Q: A tyrosine sits among the aliphatic side chains of this site on a Fusobacterium DUF3310 domain-containing protein. How does the minibinder meet it?

Target: MENENNAVKNPKHYQLGNLGIEAIDVIREVTGELKDGFQGKCVGDILKYVMRAHKKNGIQDYEKAQEYLTYLIKYMKREQGGLE

Starting binder: MEELEEEEEELIEELRELLRELFEEVEKLDPEAHAAGDENADEERDILKKIISLARRFIAALKKLLKVFEEMKQ

The predicted pose of the binder on its target:
Amino acid sequence: MENENNAVKNPKHYQLGNLGIEAIDVIREVTGELKDGFQGKCVGDILKYVMRAHKKNGIQDYEKAQEYLTYLIKYMKREQGGLE
Amino acid sequence: MEELEEEEEELIEELRELLRELFEEVEKLDPEAHAAGDENADEERDILKKIISLARRFIAALKKLLKVFEEMKQ
């Protein structure tokens, strides 16, 4: 009887345990402290990969998150500290 | 100047370690490890609180690194 078909998407791989908490809930809470929306989006993606790794690609997702962190750090350094 | 480069390196290592700790903590939420018993609900709650704490520390370390980069540009 649920008429809202939320099966659009959502994926069980975003669940964090059995207490009704999803990765997006944690991400929303912690990224709300960031004032720069682009940094918030990038951090959210990094955290998403780490939090889903257990249910999807495991350590490969974790390694991807580390790679994206390296990319974000280089971007931030380029924008703030100059390129030399 | 060398102080800022050292702080940069320390913060980058901290960020990577926080992601590793976060991954390890998320692994503790394996559904097959906790789905069997309600008596593990307190443990799962503690794991979730730690996950949130690690994520907040990750954001804080990132903010510090941004400040270091801003000081380097000066």
């Amino acid at each position: 009887m649920e008429n809202e078909n939320n099966a659009v998407k959502n994926p069980k791989h975003y669940q964090l345990g059995n207490l009704g908490i999803e990765a997006i809930d944690v991400i929303r809470e912690v990224t709300g402290e960031l004032k720069d929306g682009f940094q918030g989006k990038c951090v959210g993606d990094i955290l998403k990969y780490v939090m889903r790794a257990h249910k999807k690609n495991g350590i490969q997702d974790y390694e991807k998150a580390q790679e994206y962190l390296t990319y974000l750090i280089k971007y931030m350094k380029r924008e703030q500290g100059g390129l030399e | 100047m060398e102080e800022l480069e050292e702080e940069e390196e320390e913060l980058i290592e901290e960020l990577r370690e926080l992601l590793r700790e976060l991954f390890e903590e998320v692994e503790k939420l394996d559904p097959e490890a906790h789905a069997a018993g309600d008596e593990n609900a307190d443990e799962e709650r503690d794991i979730l609180k730690k996950i949130i704490s690690l994520a907040r520390r990750f954001i804080a370390a990132l903010k510090k690194l941004l400040k270091v980069f801003e000081e380097m540009k000066q």

A: Two helices cover the site, with binder Arg20 and Phe23 against target Tyr62. All structures and binding outcomes here are computed, not measured. Residues are the binder's unless I say target.

Q: What would you expect from Phe23 to Lys with Asp30 to Glu?

A: Expect roughly unchanged binding. Lys23 keeps target Tyr62 but loses target Ala53, Gly58 and Ile59, while Glu30 settles against target His54, perhaps compensating. The start remains the working design, which changes only when a variant improves on it.

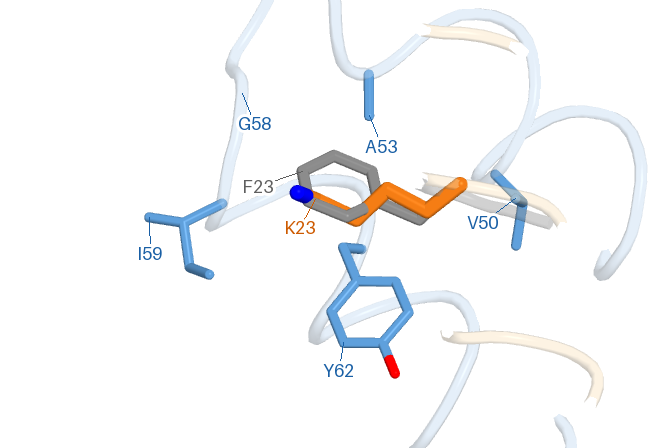
Phe23 to Lys near target Ala53 and Tyr62, with the old side chain gray, the new orange and target residues blue. Only one of the repeated predictions is pictured each time, with dashes for its possible hydrogen bonds; some don't hold up in repeat predictions, and the text doesn't count them.

Q: Do Ile51 to Val, Ile59 to Val and Phe69 to Tyr cost any binding?

A: No, predicted binding improves, and all three enter the working design. Tyr69 keeps the phenylalanine's partners, Val59 loses target Val43, and position 51 hardly participates. These contacts don't explain the gain.

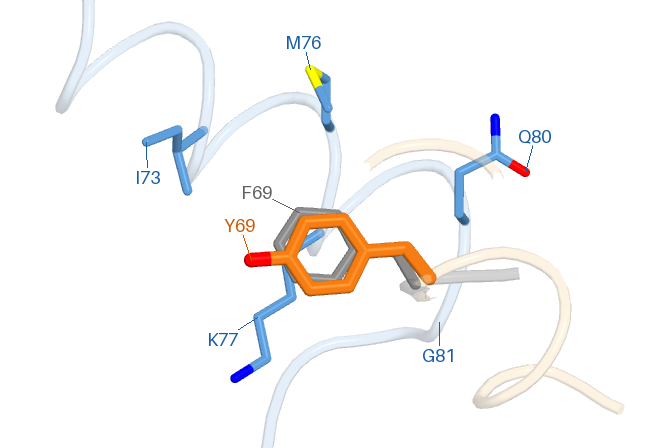
Phe69 to Tyr beside target Ile73, Met76, Lys77 and Gln80.

Q: Describe binding with Phe23 to Leu, Glu27 to Asp and Val59 to Tyr.

A: It is predicted to be far weaker. Leu23 misses target Ala53 and Ile59, and Lys63 loses its salt bridge to target Glu33, possibly displaced by the bulky Tyr59 one turn away.

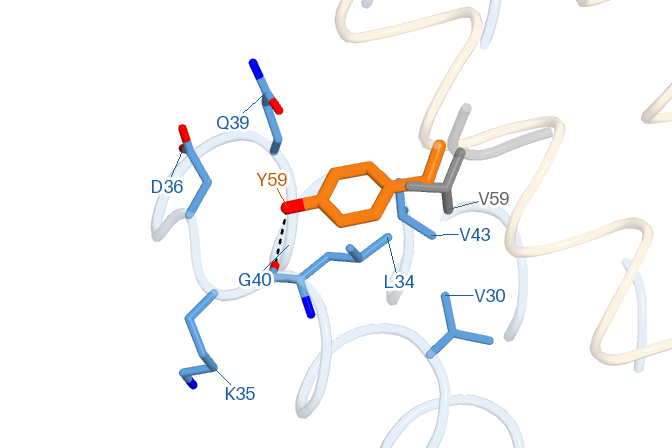
Val59 to Tyr near target Val30, Leu34 and Val43.

Q: What should Phe23 to Ala, Glu27 to Ala and Arg56 to Lys do?

A: Expect weaker binding. Lys56 preserves the salt bridge to target Glu29, so suspicion falls on Ala23, which is too short to reach target Ala53 and Ile59.

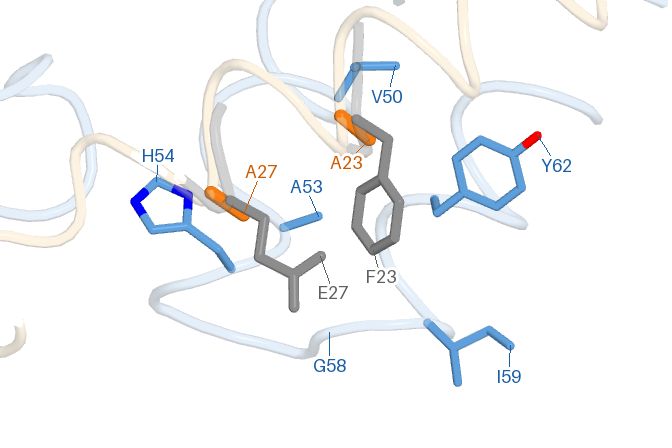
Phe23 and Glu27 to Ala near target His54 and Tyr62.

Q: Is there a cost to Glu27 to Phe, Ala41 to Val and Glu44 to Phe?

A: Yes, predicted binding drops. Phe27 gains packing around target His54, but Phe44 cannot make the glutamate's hydrogen bonds to target Asn18, which may matter more.

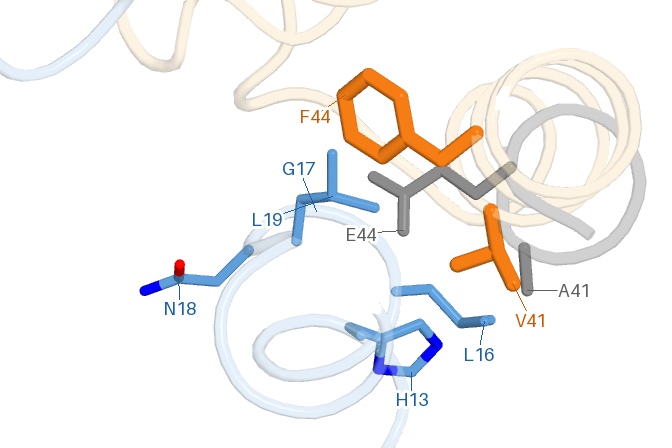
Glu44 to Phe and Ala41 to Val near target Leu16 and Asn18.

Q: How does the variant with Glu27 to Lys, Arg56 to Lys and Leu65 to Asn compare?

A: It binds far more weakly in the predictions. Leu65 lies against target Ile73 and Met76, whereas polar Asn65 finds no lasting partner, probably leaving that hydrophobic patch poorly covered.

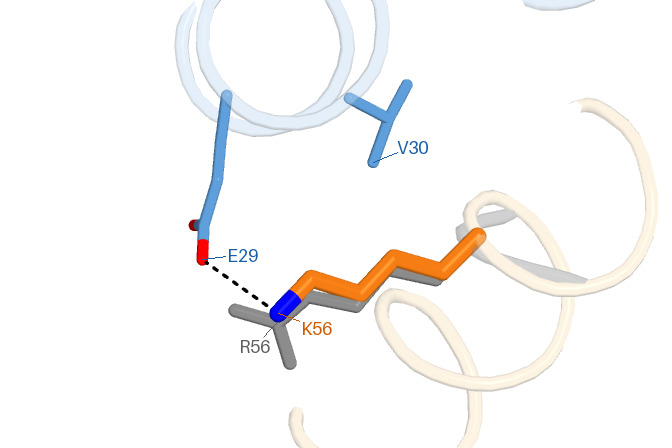
Arg56 to Lys beside target Glu29 and Val30.

Q: What would you expect from Glu8 to Ile, Phe23 to Met and Phe58 to Met?

A: Expect much weaker binding. The salt bridge from position 8 to target Lys77 disappears, Met23 loses target Ala53 and Ile59, and Met58 only grazes the patch of target Val43, Ile46 and Leu69. Any of these could contribute.

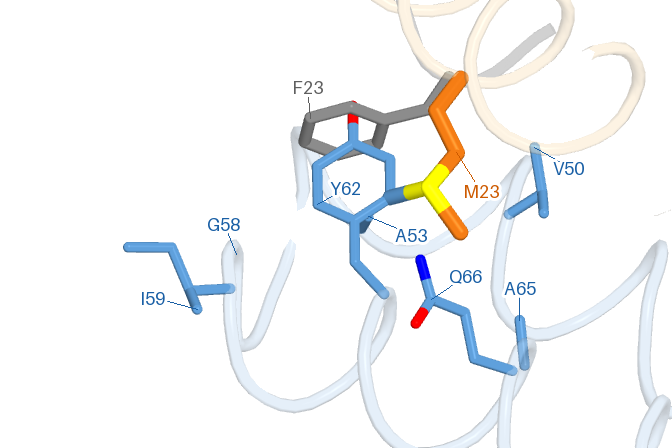
Phe23 to Met near target Val50 and Tyr62.

Q: Do Arg16 to Asn, Leu65 to Lys and Lys73 to His cost anything?

A: Yes, modelled binding weakens. The shorter Asn16 loses hydrogen bonds to target Gln66 and Thr70, and Lys65 gives up the leucine's packing. A new hydrogen bond from His73 to the backbone of target Gly81 apparently cannot compensate.

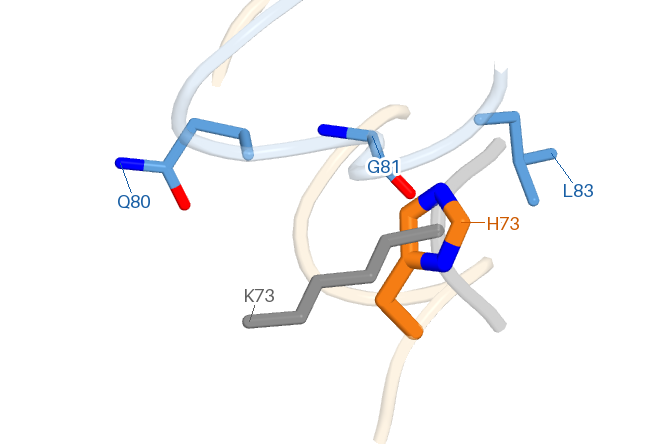
Lys73 to His near target Gln80 and Gly81, with the old binder laid onto the new pose.

Q: Describe binding with Glu44 to Leu, Leu48 to Met and Lys73 to Gln.

A: It is predicted to be weaker. Met48 trades target Ile21 for target Leu19, and Gln73 makes little contact. Leu44 loses the hydrogen bonds to target Asn18, again suggesting that this loop wants a polar partner.

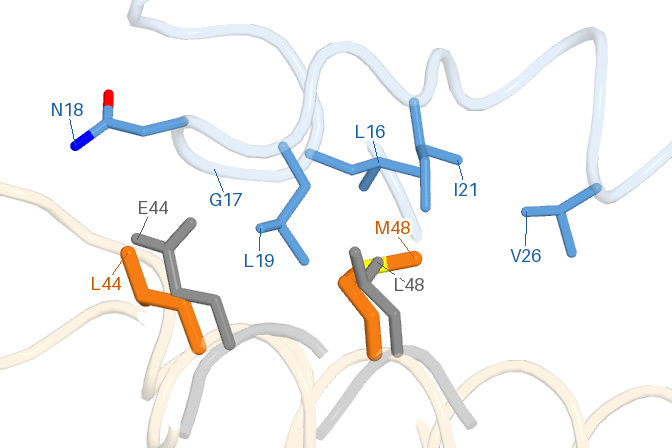
Leu48 to Met and Glu44 to Leu near target Leu16, Asn18 and Leu19.

Q: What should Ile52 to Trp with Leu66 to Gly do?

A: Expect stronger binding, and both join the working design. Ile52 touches target Val26; the larger indole also reaches target Ile21, Asp25 and Glu29, hydrogen bonding to the last. That plausibly outweighs the packing Gly66 gives up on target Met76 and Gln80, though neither replacement is tested alone.

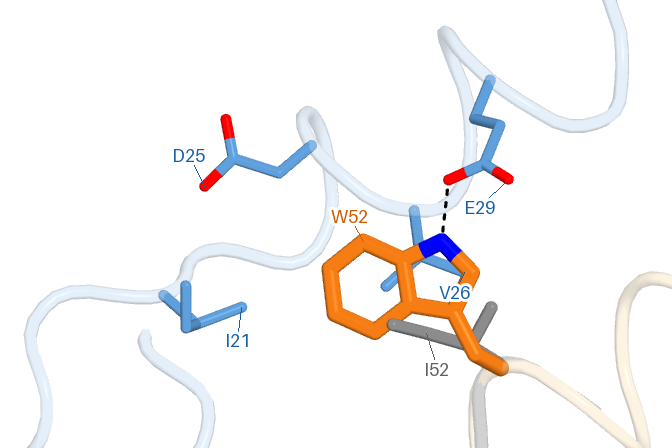
Ile52 to Trp beside target Ile21, Asp25, Val26 and Glu29.

Q: Is anything lost with Leu62 to Ile and Lys73 to Arg?

A: No, predicted binding holds. Ile62 keeps target Met76 while exchanging target Leu72 for target Gln39, and Arg73 still touches target Gly81.

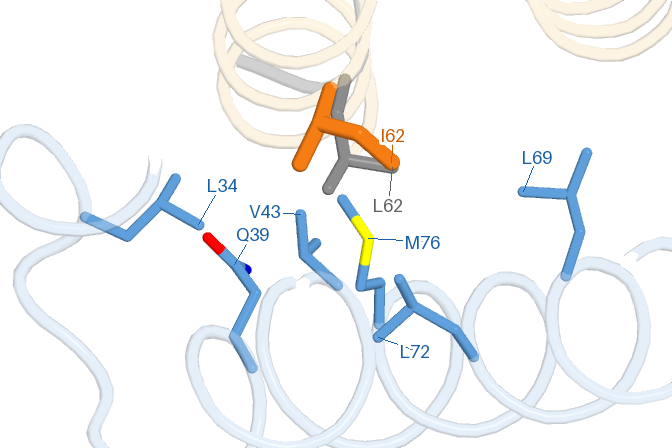
Leu62 to Ile near target Gln39, Leu72 and Met76.

Q: How does the variant with Ala36, Leu48 and Phe58 each changed to Ile compare?

A: It is predicted to bind much as the working design does. Ile48 loses target Leu16 and Ile58 loses target Leu69, perhaps offset by Ile36 reaching target Asn18.

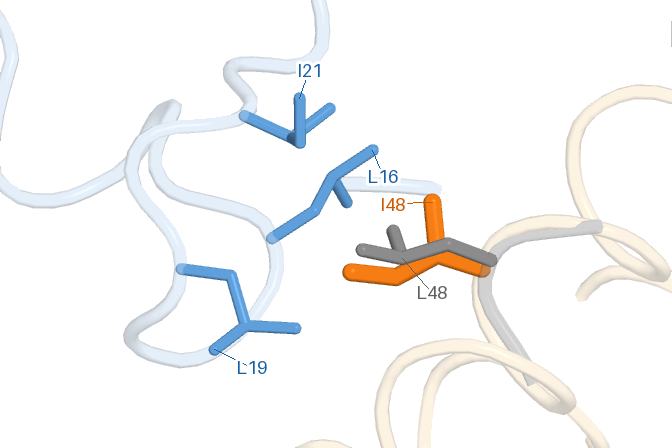
Leu48 to Ile near target Leu16 and Ile21.

Q: What would you expect from Glu8 to Gln, Tyr69 to Met and Lys73 to Thr?

A: Expect little change in binding. The salt bridge to target Lys77 goes, so it seems dispensable. Met69 covers less than the ring but retains target Met76 and Lys77.

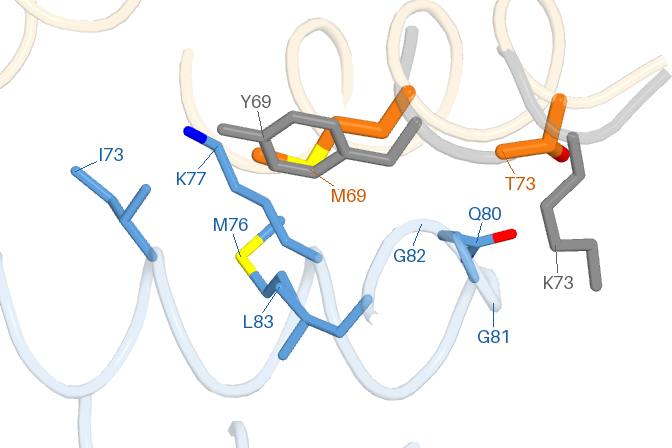
Tyr69 to Met and Lys73 to Thr near target Met76, Lys77 and Gln80.

Q: Do Leu15 to His, Glu44 to Asp and Leu48 to Val carry a cost?

A: Yes, computed binding falls. His15 and Val48 keep their predecessors' partners, but Asp44 loses the hydrogen bonds to target Asn18. Its charge is unchanged, so reach may be what it lacks.

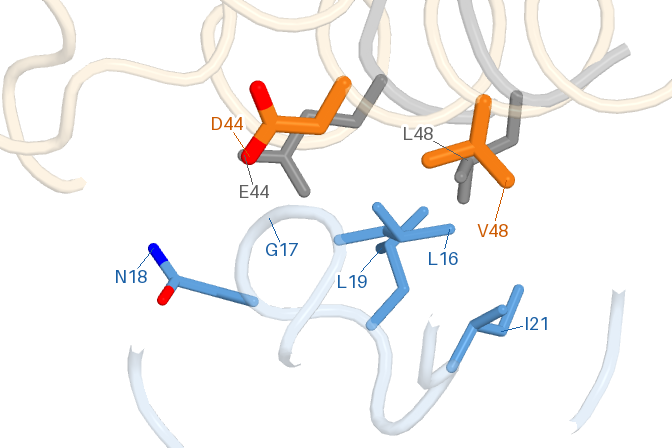
Leu48 to Val and Glu44 to Asp near target Asn18 and Ile21.

Q: Describe binding with Leu22 to Ile and Lys73 to Arg.

A: It roughly matches the working design in the predictions. Both are conservative, with Ile22 still on target Val50 and Met51, and Arg73 on target Gln80 and Gly81.

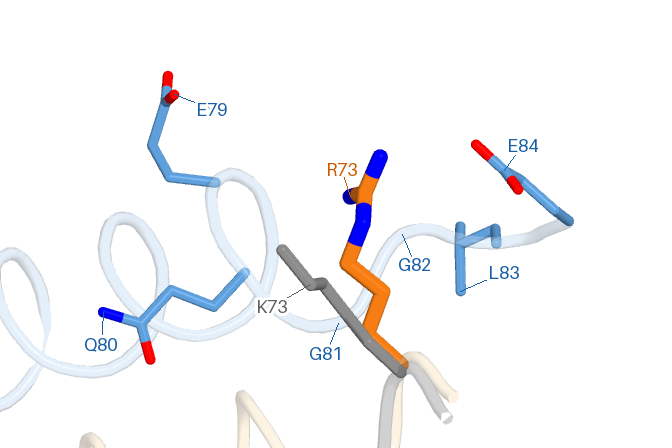
Lys73 to Arg beside target Gln80 and Gly81.

Q: What should Phe23 to Leu, Leu29 to Tyr and Asp30 to Ile do?

A: Expect weaker binding. Leu23 loses target Ala53, Ile30 leaves target His54, and Tyr29 shifts from target Leu16 and Gly17 to target Leu19. The blame may be shared.

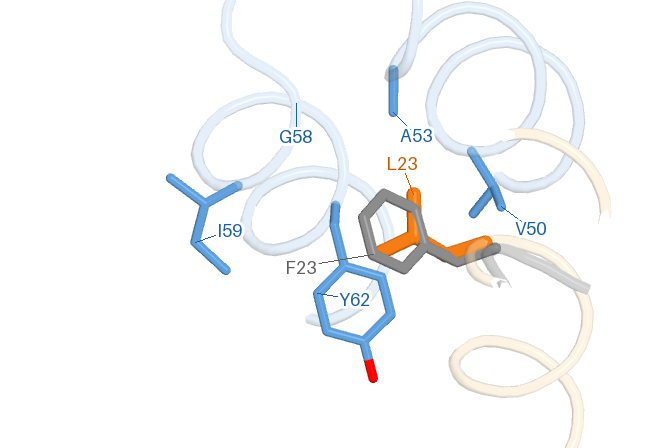
Phe23 to Leu near target Ala53 and Tyr62.

Q: Does Leu29 to Asn with Arg56 to Lys cost anything?

A: Yes, predicted binding declines. Lys56 still pairs with target Glu29, which points toward Asn29. Its hydrogen bond to the backbone of target Leu16 seems a poor exchange for the leucine's packing on that loop.

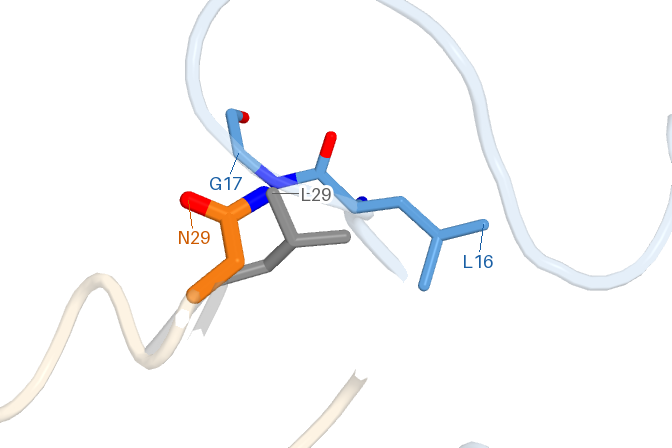
Leu29 to Asn beside target Leu16 and Gly17.

Q: How does the variant with Glu27 to Ala, Pro31 to Ala and Glu44 to Gln compare?

A: It is predicted to bind more tightly and becomes the working design. Gln44 keeps the hydrogen bonds to target Asn18, Ala27 rests on target His54, and Ala33 now meets target Gly17 and Asn18. Ala31 has no stable contact, though removing proline may ease the helix. The credit cannot be divided.

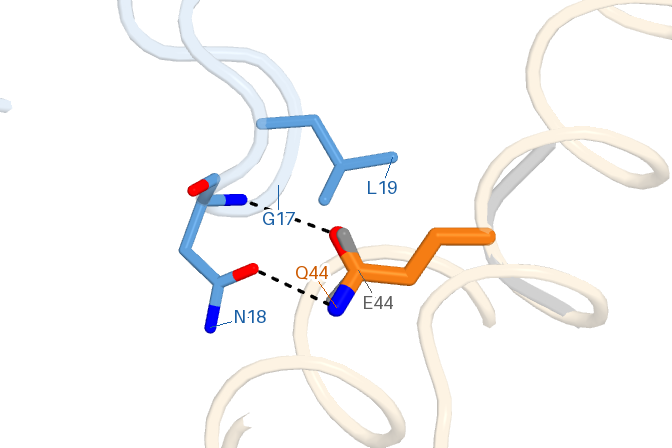
Glu44 to Gln beside target Gly17, Asn18 and Leu19.

Q: What would you expect from Lys63 to Ile with Lys73 to Arg?

A: Expect about the same binding. Ile63 gives up the salt bridge to target Glu33 but stays against target Leu34, which may suffice. Arg73 moves from target Gln80 to target Gly81.

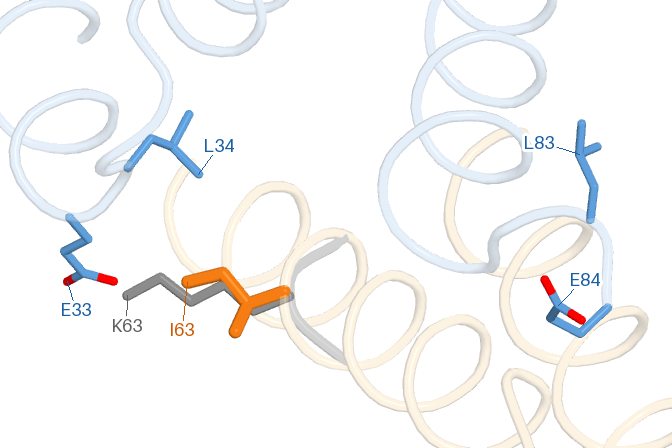
Lys63 to Ile near target Glu33 and Leu34.

Q: Which design comes out best overall?

A: The one carrying Ala27, Ala31, Gln44, Val51, Trp52, Val59, Gly66 and Tyr69. It is predicted to bind far better than the start, with a confidently modelled interface.

Its sequence: MEELEEEEEELIEELRELLRELFEEVAKLDAEAHAAGDENADEQRDILKKVWSLARRFVAALKKLGKVYEEMKQ

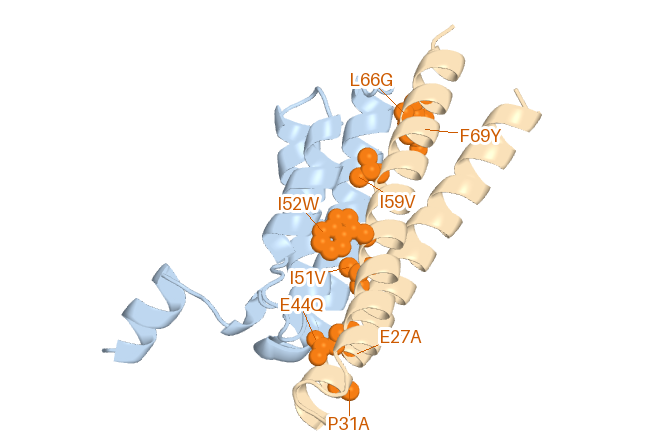
The final complex, with the target pale blue, the binder pale orange and side chains differing from the start as orange spheres.

Q: So what does this target want from a binder?

A: The predictions favor hydrophobic cover for its helices: Leu65 on target Ile73 and Met76, Phe23 between target Ala53 and Tyr62, and a broad Trp52 over target Val26 and Glu29. At the target's loop, they favor Leu29 for packing and Gln or Glu at 44, long enough to hydrogen bond with target Asn18. Arg16 appears to serve similarly at target Gln66 and Thr70.

They disfavor polar residues at 65, short or nonpolar ones at 44, Asn or Tyr at 29, and probably a bulky ring at 59. Replacing Phe23 usually accompanies a loss, except for Lys paired with Glu30. Position 73 and the salt bridges from 8 and 63 look negotiable. Since every variant combines replacements, each of these preferences is an inference.